The surface that this binder covers on its target, a DUF937 domain-containing protein from Nitrospirota, is mostly helical. It draws on both ends of the chain and is rich in leucine, methionine and alanine, with polar residues scattered among them.

The target sequence: MGLLDQLGQAAAGMMGGGDKNPVMQAVLGLLGQNSSVGGLSGLVQAFQKNGLGDIVNSWVGTGKNLPISAEQIQQGLGGDLLKQLASQAGLSSEATGGQLANLLPGLIDKLTPDGKMPDTTLIEQGLNLLRGKLG

The starting design, a three-helix minibinder of 67 residues: SEEKIIKSFLILLIIFVEFDAEMNGLSRKEAKKKVDRIADELLKKFSDKDRRYIKRIYDRVAKKILN

Here is the predicted structure of the unmutated complex.
């Protein structure tokens, strides 16, 4: 049994004993292997394509993070995807948009500490370990 | 690499726990302490050698992103 297998098992034990977090489910929906946006890089591109490039680029850059509203989350992701994430999280679309607006600037900034996009596979593998899964 | 995957996991753990703690009304300092506690509980499940290895990665990551 390798170190990553042990880490995933340890994380699964901890997640099973804690409160469910609806924001975590939405994040897994955006950044996971089954994401329709194509992970972190696809998420960034979606915001860029939907007129939110200045905002999302501020999160990837090394400067201050510009804020985003729940309405802009819907603009960047599209209504259908937001509804799907909300359903997976057990929240309304409005609540999901609000929580993502609070989380995404810091999440993307911390995942891009040198202003560079990380390997998408590494993000997915880290998420799978956090959920207590490999691969 | 294995180390890069562990770094990714630890970054995400820090972000998730910190965000959840702050959403439940904990101060930034209280959230940071909770992150450290959860990491320590995770590490208790490993041998001394593996615990030290993962702890080094955690300390480096936490220094970078817990500001």
């Amino acid at each position: 049994m390798g170190l990553l297998d042990q880490l995933g098992q340890a994380a699964a034990g901890m997640m099973g004993g804690g409160d469910k977090n609806p924001v975590m489910q939405a994040v897994l929906g955006l950044l996971g292997q089954n994401s329709s946006v194509g992970g972190l890089s696809g998420l960034v591109q979606a915001f860029q394509k939907n007129g939110l490039g200045d905002i999302v680029n501020s999160w990837v850059g090394t400067g201050k993070n510009l804020p985003i509203s729940a309405e802009q989350i819907q603009q960047g992701l599209g209504g259908d995807l937001l509804k799907q994430l909300a359903s997976q999280a057990g929240l309304s679309s409005e609540a999901t948009g609000g929580q993502l607006a609070n989380l995404l600037p810091g999440l993307i900034d911390k995942l891009t500490p040198d202003g560079k996009m990380p390997d998408t596979t590494l993000i997915e593998q880290g998420l799978n370990l956090l959920r207590g899964k490999l691969g | 690499s294995e180390e890069k995957i562990i770094k990714s996991f630890l970054i995400l753990l820090i972000i998730f726990v910190e965000f959840d703690a702050e959403m439940n009304g904990l101060s930034r300092k209280e959230a940071k302490k909770k992150v450290d506690r959860i990491a320590d509980e995770l590490l208790k499940k490993f041998s001394d050698k593996d615990r030290r290895y993962i702890k080094r990665i955690y300390d480096r990551v936490a220094k970078k992103i817990l500001n």

Every structure and every effect on binding described here was predicted by computer, not measured. Each variant was made from, and compared with, the best design so far, called the parent.

The predicted consequence of D50E was preserved binding. On the binder's third helix, Asp50 lay against the target's Leu3, and the longer glutamate did the same with the same charge. The starting design remained the parent.

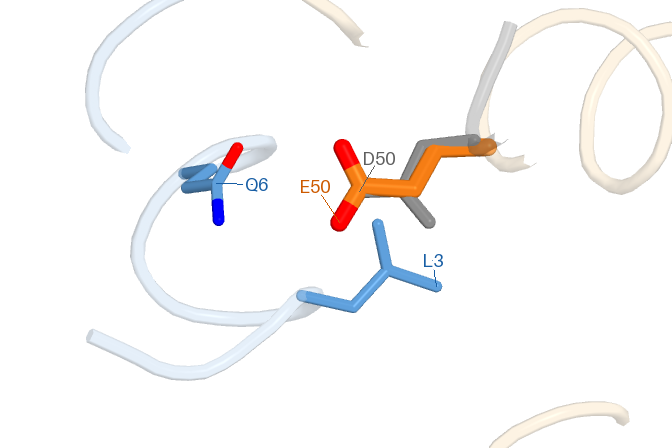
D50E beside target Leu3 and Gln6, with the old side chain in gray, the new one in orange and target residues in blue. Dashes in these pictures mark polar contacts in a single prediction; some don't hold up in repeat predictions, and the text doesn't count them.

The I11L form of the binder was predicted to grip the target about as tightly. Ile11, on the first helix, only grazed the target's Lys110 and Leu111. Leucine settled against Leu111, but the closer fit brought no clear benefit and was not kept.

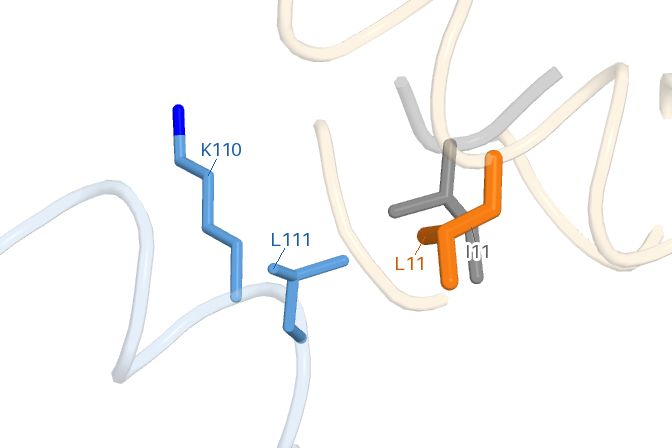
I11L with target Lys110 and Leu111.

Swapped into the parent, K45R left modelled binding essentially unaltered. Lys45, on the second helix, touched the target's Ala10 and hydrogen-bonded to its backbone. Arginine kept the touch without the bond, suggesting that the bond mattered little. Lysine stayed.

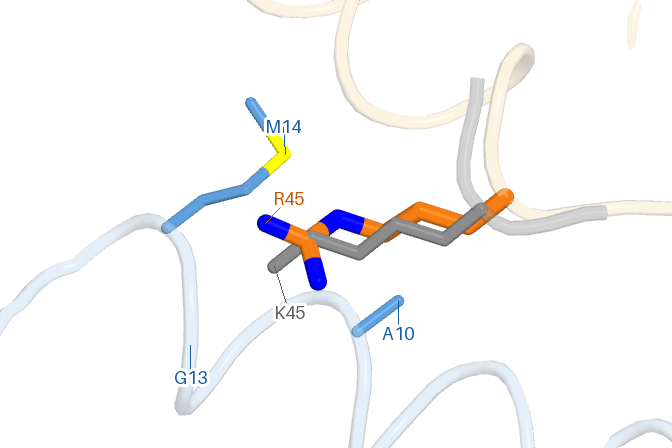
K45R with target Ala10, Gly13 and Met14.

Against the target, F9I made for a better predicted binder. Phe9, on the first helix, had met the target's Leu7, Ala11, Leu129 and Leu130. Isoleucine held on to the leucines and exchanged Ala11 for Gly126. Among other shifts, the binder's Glu41 and Lys45 reached the target's Met14. A smaller hydrophobic side chain may have let the helices nest more comfortably. This variant became the parent.

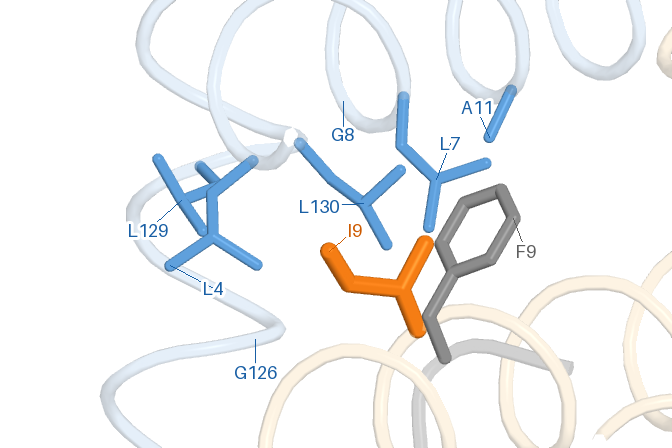
F9I among target Leu7, Ala11, Gly126, Leu129 and Leu130.

Put simply, E18P was predicted to make the binder stick far less tightly. Glu18 had formed a salt bridge from the first helix to the target's Lys110, whereas proline found no lasting partner. Proline also lacks the backbone hydrogen that a helix relies on, so distortion may have added to the cost. It was discarded.

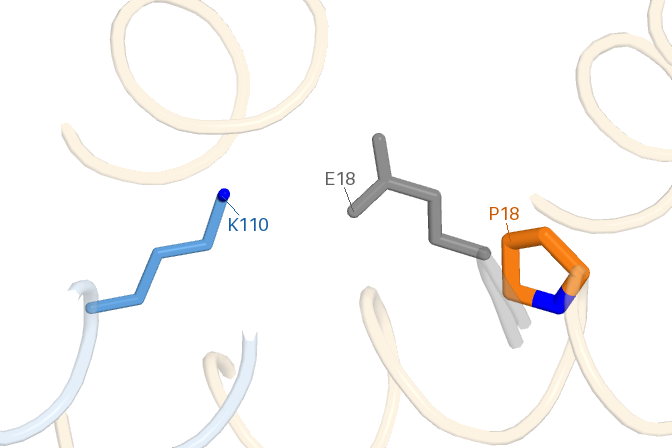
E18P with target Lys110.

Introducing E41V brought no real shift in computed binding. Glutamate and valine both rested on the target's Met14 from the second helix, so the charge there seemed dispensable. The parent kept Glu41.

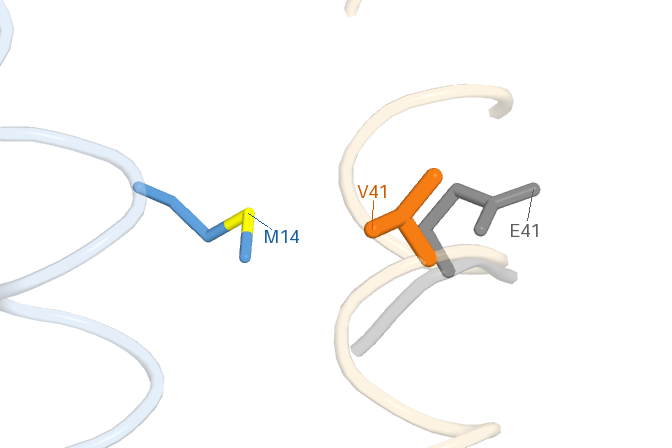
E41V with target Met14.

The consequence of M23T was that predicted binding held steady. Met23, on the first helix, leaned on the target's Gln99, while the shorter threonine made no consistent contact. That interaction was apparently worth little, and the parent was unchanged.

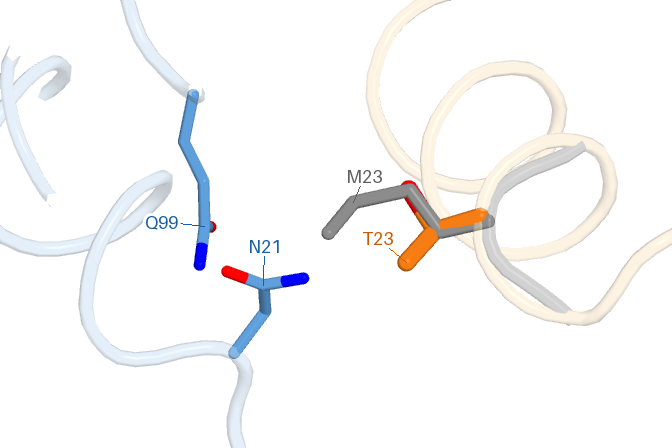
M23T with target Asn21 and Gln99.

The F16Y form gripped the target more tightly in the prediction. The ring at this first-helix position still lay against the target's Met15 and Met24, and the added hydroxyl formed a hydrogen bond to the backbone of Met15. Gaining a polar link without giving up hydrophobic contact probably explained the improvement. F16Y joined F9I in the parent.

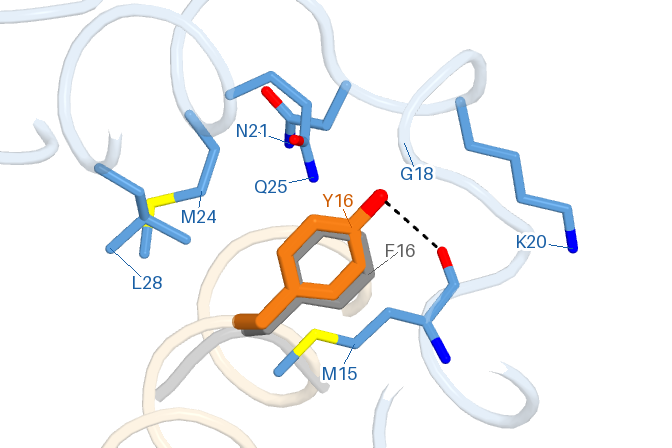
F16Y among target Met15, Asn21, Met24, Gln25 and Leu28.

Placed in this new parent, F46N severely impaired predicted binding. From the loop after the second helix, Phe46 had nestled among the target's Leu3, Gln6, Leu7 and Ala10. Asparagine merely brushed Leu3, and was probably too small and polar to cover this largely greasy patch. Phe46 stayed.

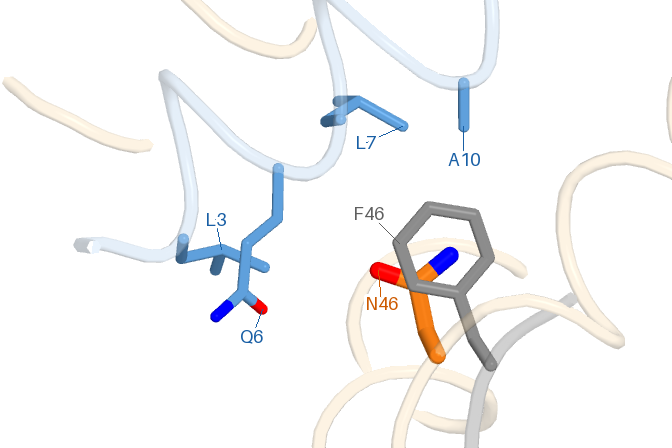
F46N with target Leu3, Gln6, Leu7 and Ala10.

E18Q+F19L made for a better binder against the target, as modelled. At position 18, the salt bridge to the target's Lys110 became a neutral hydrogen bond. At 19, leucine kept phenylalanine's contacts with target Met24 and Leu103 and traded Asn21 for Leu107. Elsewhere, the binder's Asp20 gained a hydrogen bond to target Asn21, while binder Ile65 reached target Pro113 and bonded to Lys110 through its backbone. Neither substitution was tested alone, so the credit belongs to the pair, and both were carried forward.

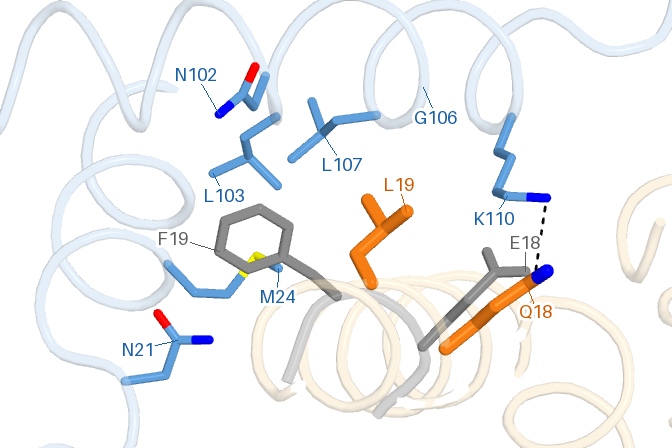
E18Q+F19L with target Asn21, Met24, Leu103, Leu107 and Lys110.

In short, Q18L was expected to make the binder stick less tightly. Leucine could lie along the target's Lys110 but could not replace glutamine's hydrogen bond to it. Other contacts came and went, but the result suggested that this lysine prefers a polar partner here. Gln18 was retained.

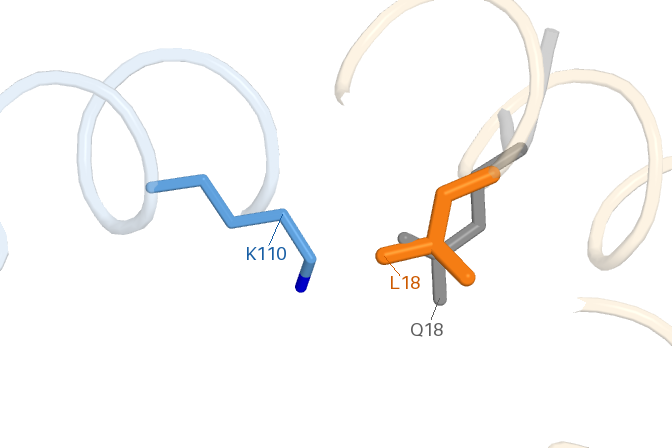
Q18L with target Lys110.

With Y16F+F46H came a steep decline in predicted binding. In this parent, Tyr16 hydrogen-bonded to the target's Gln25, and phenylalanine lost that bond while staying against target Met15, Met24 and Leu28. Histidine at 46 still met the target's Gln6 and Leu7 but let go of Leu3 and Ala10. Earlier variants made both substitutions plausible contributors, though their shares could not be separated. Neither was kept.

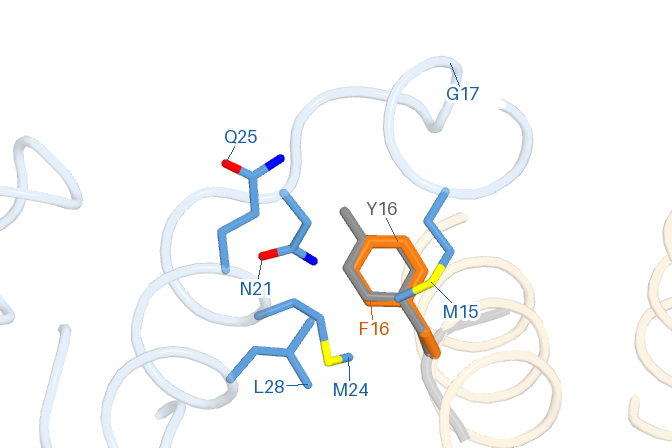
Y16F among target Met15, Met24, Gln25 and Leu28.

The computed consequence of L42G was weakened binding. Leu42, on the second helix, had filled the space by the target's Leu7, Ala10, Ala11 and Met14. Glycine only skimmed Ala10 and Met14, and the binder's Glu41 and Lys45 lost touch with Met14. Removing the side chain likely left a hollow and may have loosened the helix. The variant was dropped.

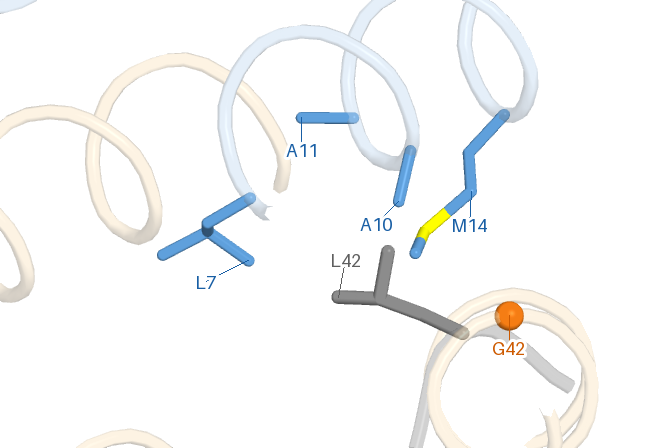
L42G with target Leu7, Ala10, Ala11 and Met14.

The F46N form, now built on the parent carrying E18Q+F19L, was predicted to grip far less tightly. Once more, the ring's broad contact with the target's Leu3, Gln6, Leu7 and Ala10 shrank to a glancing touch on Leu3. A new salt bridge from binder Lys4 to target Asp119 did not make up for it, and the parent stood.

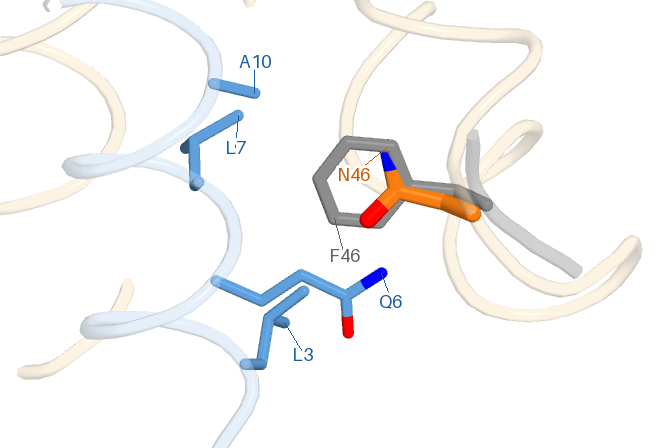
F46N in the later parent, beside target Leu3, Gln6, Leu7 and Ala10.

Swapped into the parent, Q18H+E41S impaired modelled binding. Histidine lay against the target's Lys110 without glutamine's hydrogen bond, and the backbone bond from binder Ile65 to that lysine also disappeared. Serine at 41 still touched the target's Met14. Since position 41 had tolerated valine, histidine was the likelier cause, although serine's poor helix-forming tendency could have contributed. Both were set aside.

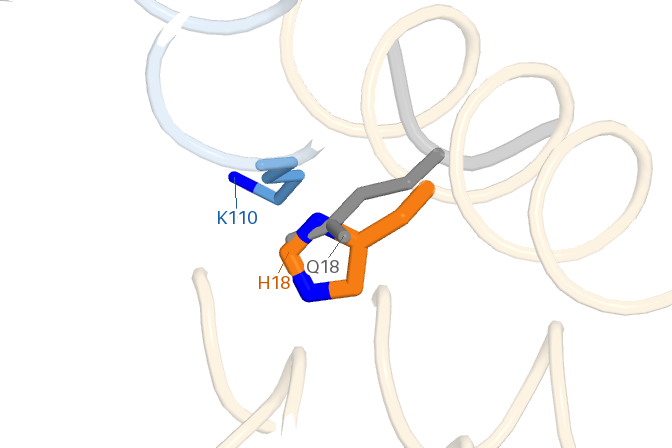
Q18H with target Lys110.

Against the target, L42Q made for a much worse predicted binder. Glutamine stayed in touch with the target's Ala10 and Met14 but lost Leu7 and Ala11. A polar amide is costly to bury among nonpolar groups, which may be why it fared even worse than glycine. Leu42 remained.

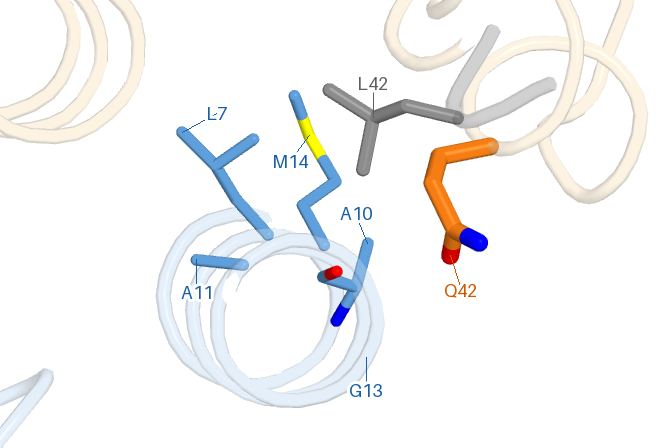
L42Q with target Leu7, Ala10, Ala11 and Met14.

Put simply, I65E made the binder stick far less tightly in the prediction. Ile65, on the third helix, had pressed against the target's Lys110 and Pro113, with a backbone hydrogen bond to the lysine. Glutamate scarcely reached either, and the binder's Gln18 lost its own bond to Lys110. No salt bridge formed despite the opposite charges, so the site seemed to depend on a hydrophobic fit. The parent kept Ile65.

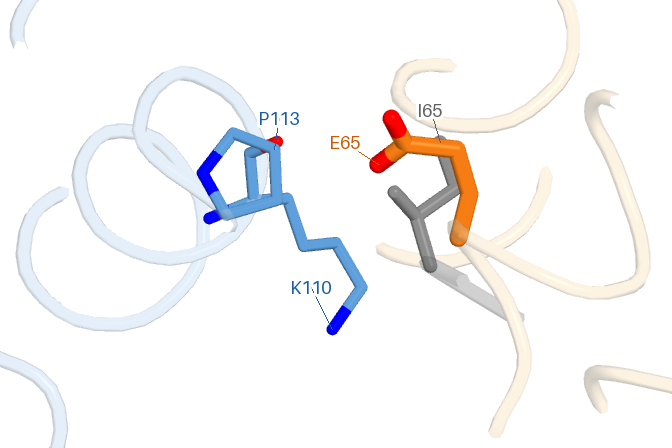
I65E with target Lys110 and Pro113.

Introducing I15M gave an improvement in predicted binding. On the binder's first helix, methionine met the same target residues as isoleucine had, Leu107, Lys110 and Leu111, so its own contacts did not explain the gain. Its flexibility may have helped its neighbours settle: binder Ile11 closed on Leu111, and Gln18 and Leu19 on Lys110, although Leu19 left the target's Met24. The substitution was kept.

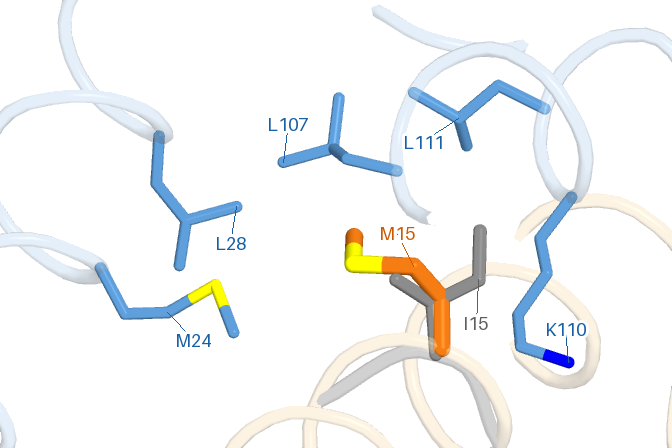
I15M among target Met24, Leu28, Leu107, Lys110 and Leu111.

The best design overall therefore carried F9I+I15M+F16Y+E18Q+F19L, all on the first helix. It was predicted to bind far better than the starting design, with a confidently modelled interface.

Its sequence: SEEKIIKSILILLIMYVQLDAEMNGLSRKEAKKKVDRIADELLKKFSDKDRRYIKRIYDRVAKKILN

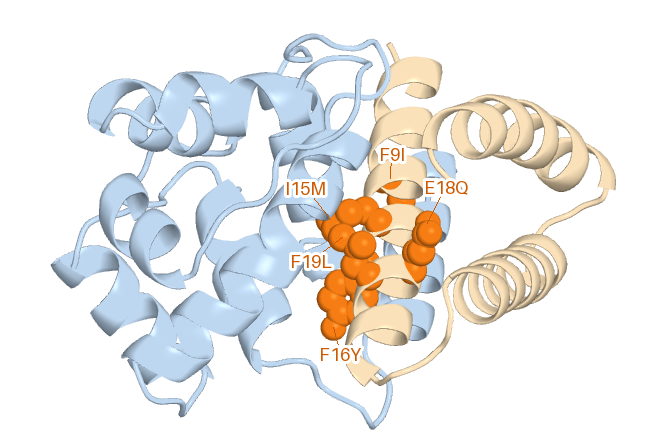
The final complex, with the target in pale blue, the binder in pale orange and the side chains that differ from the start as orange spheres.

For this target, the predictions favor a hydrophobic first helix with a few well-placed polar groups. They prefer isoleucine to phenylalanine at binder position 9, among the target's leucines, and methionine to isoleucine at 15. At 16 they favor tyrosine, which offers both a ring and a hydrogen bond. Glutamine at 18 and leucine at 19 are favored as a pair, with 18 hydrogen-bonding to the target's Lys110.

Beyond that helix, they favor keeping the binder's hydrophobic anchors: Leu42 and Phe46 over the target's stretch from Leu3 to Met14, and Ile65 against its Lys110 and Pro113. Binder positions 11, 23, 41, 45 and 50 each tolerated the single substitution tried there. The things to avoid are small or polar replacements at 42 and 46, a negative charge at 65, and residues at 18 that give up the polar link to Lys110, above all proline.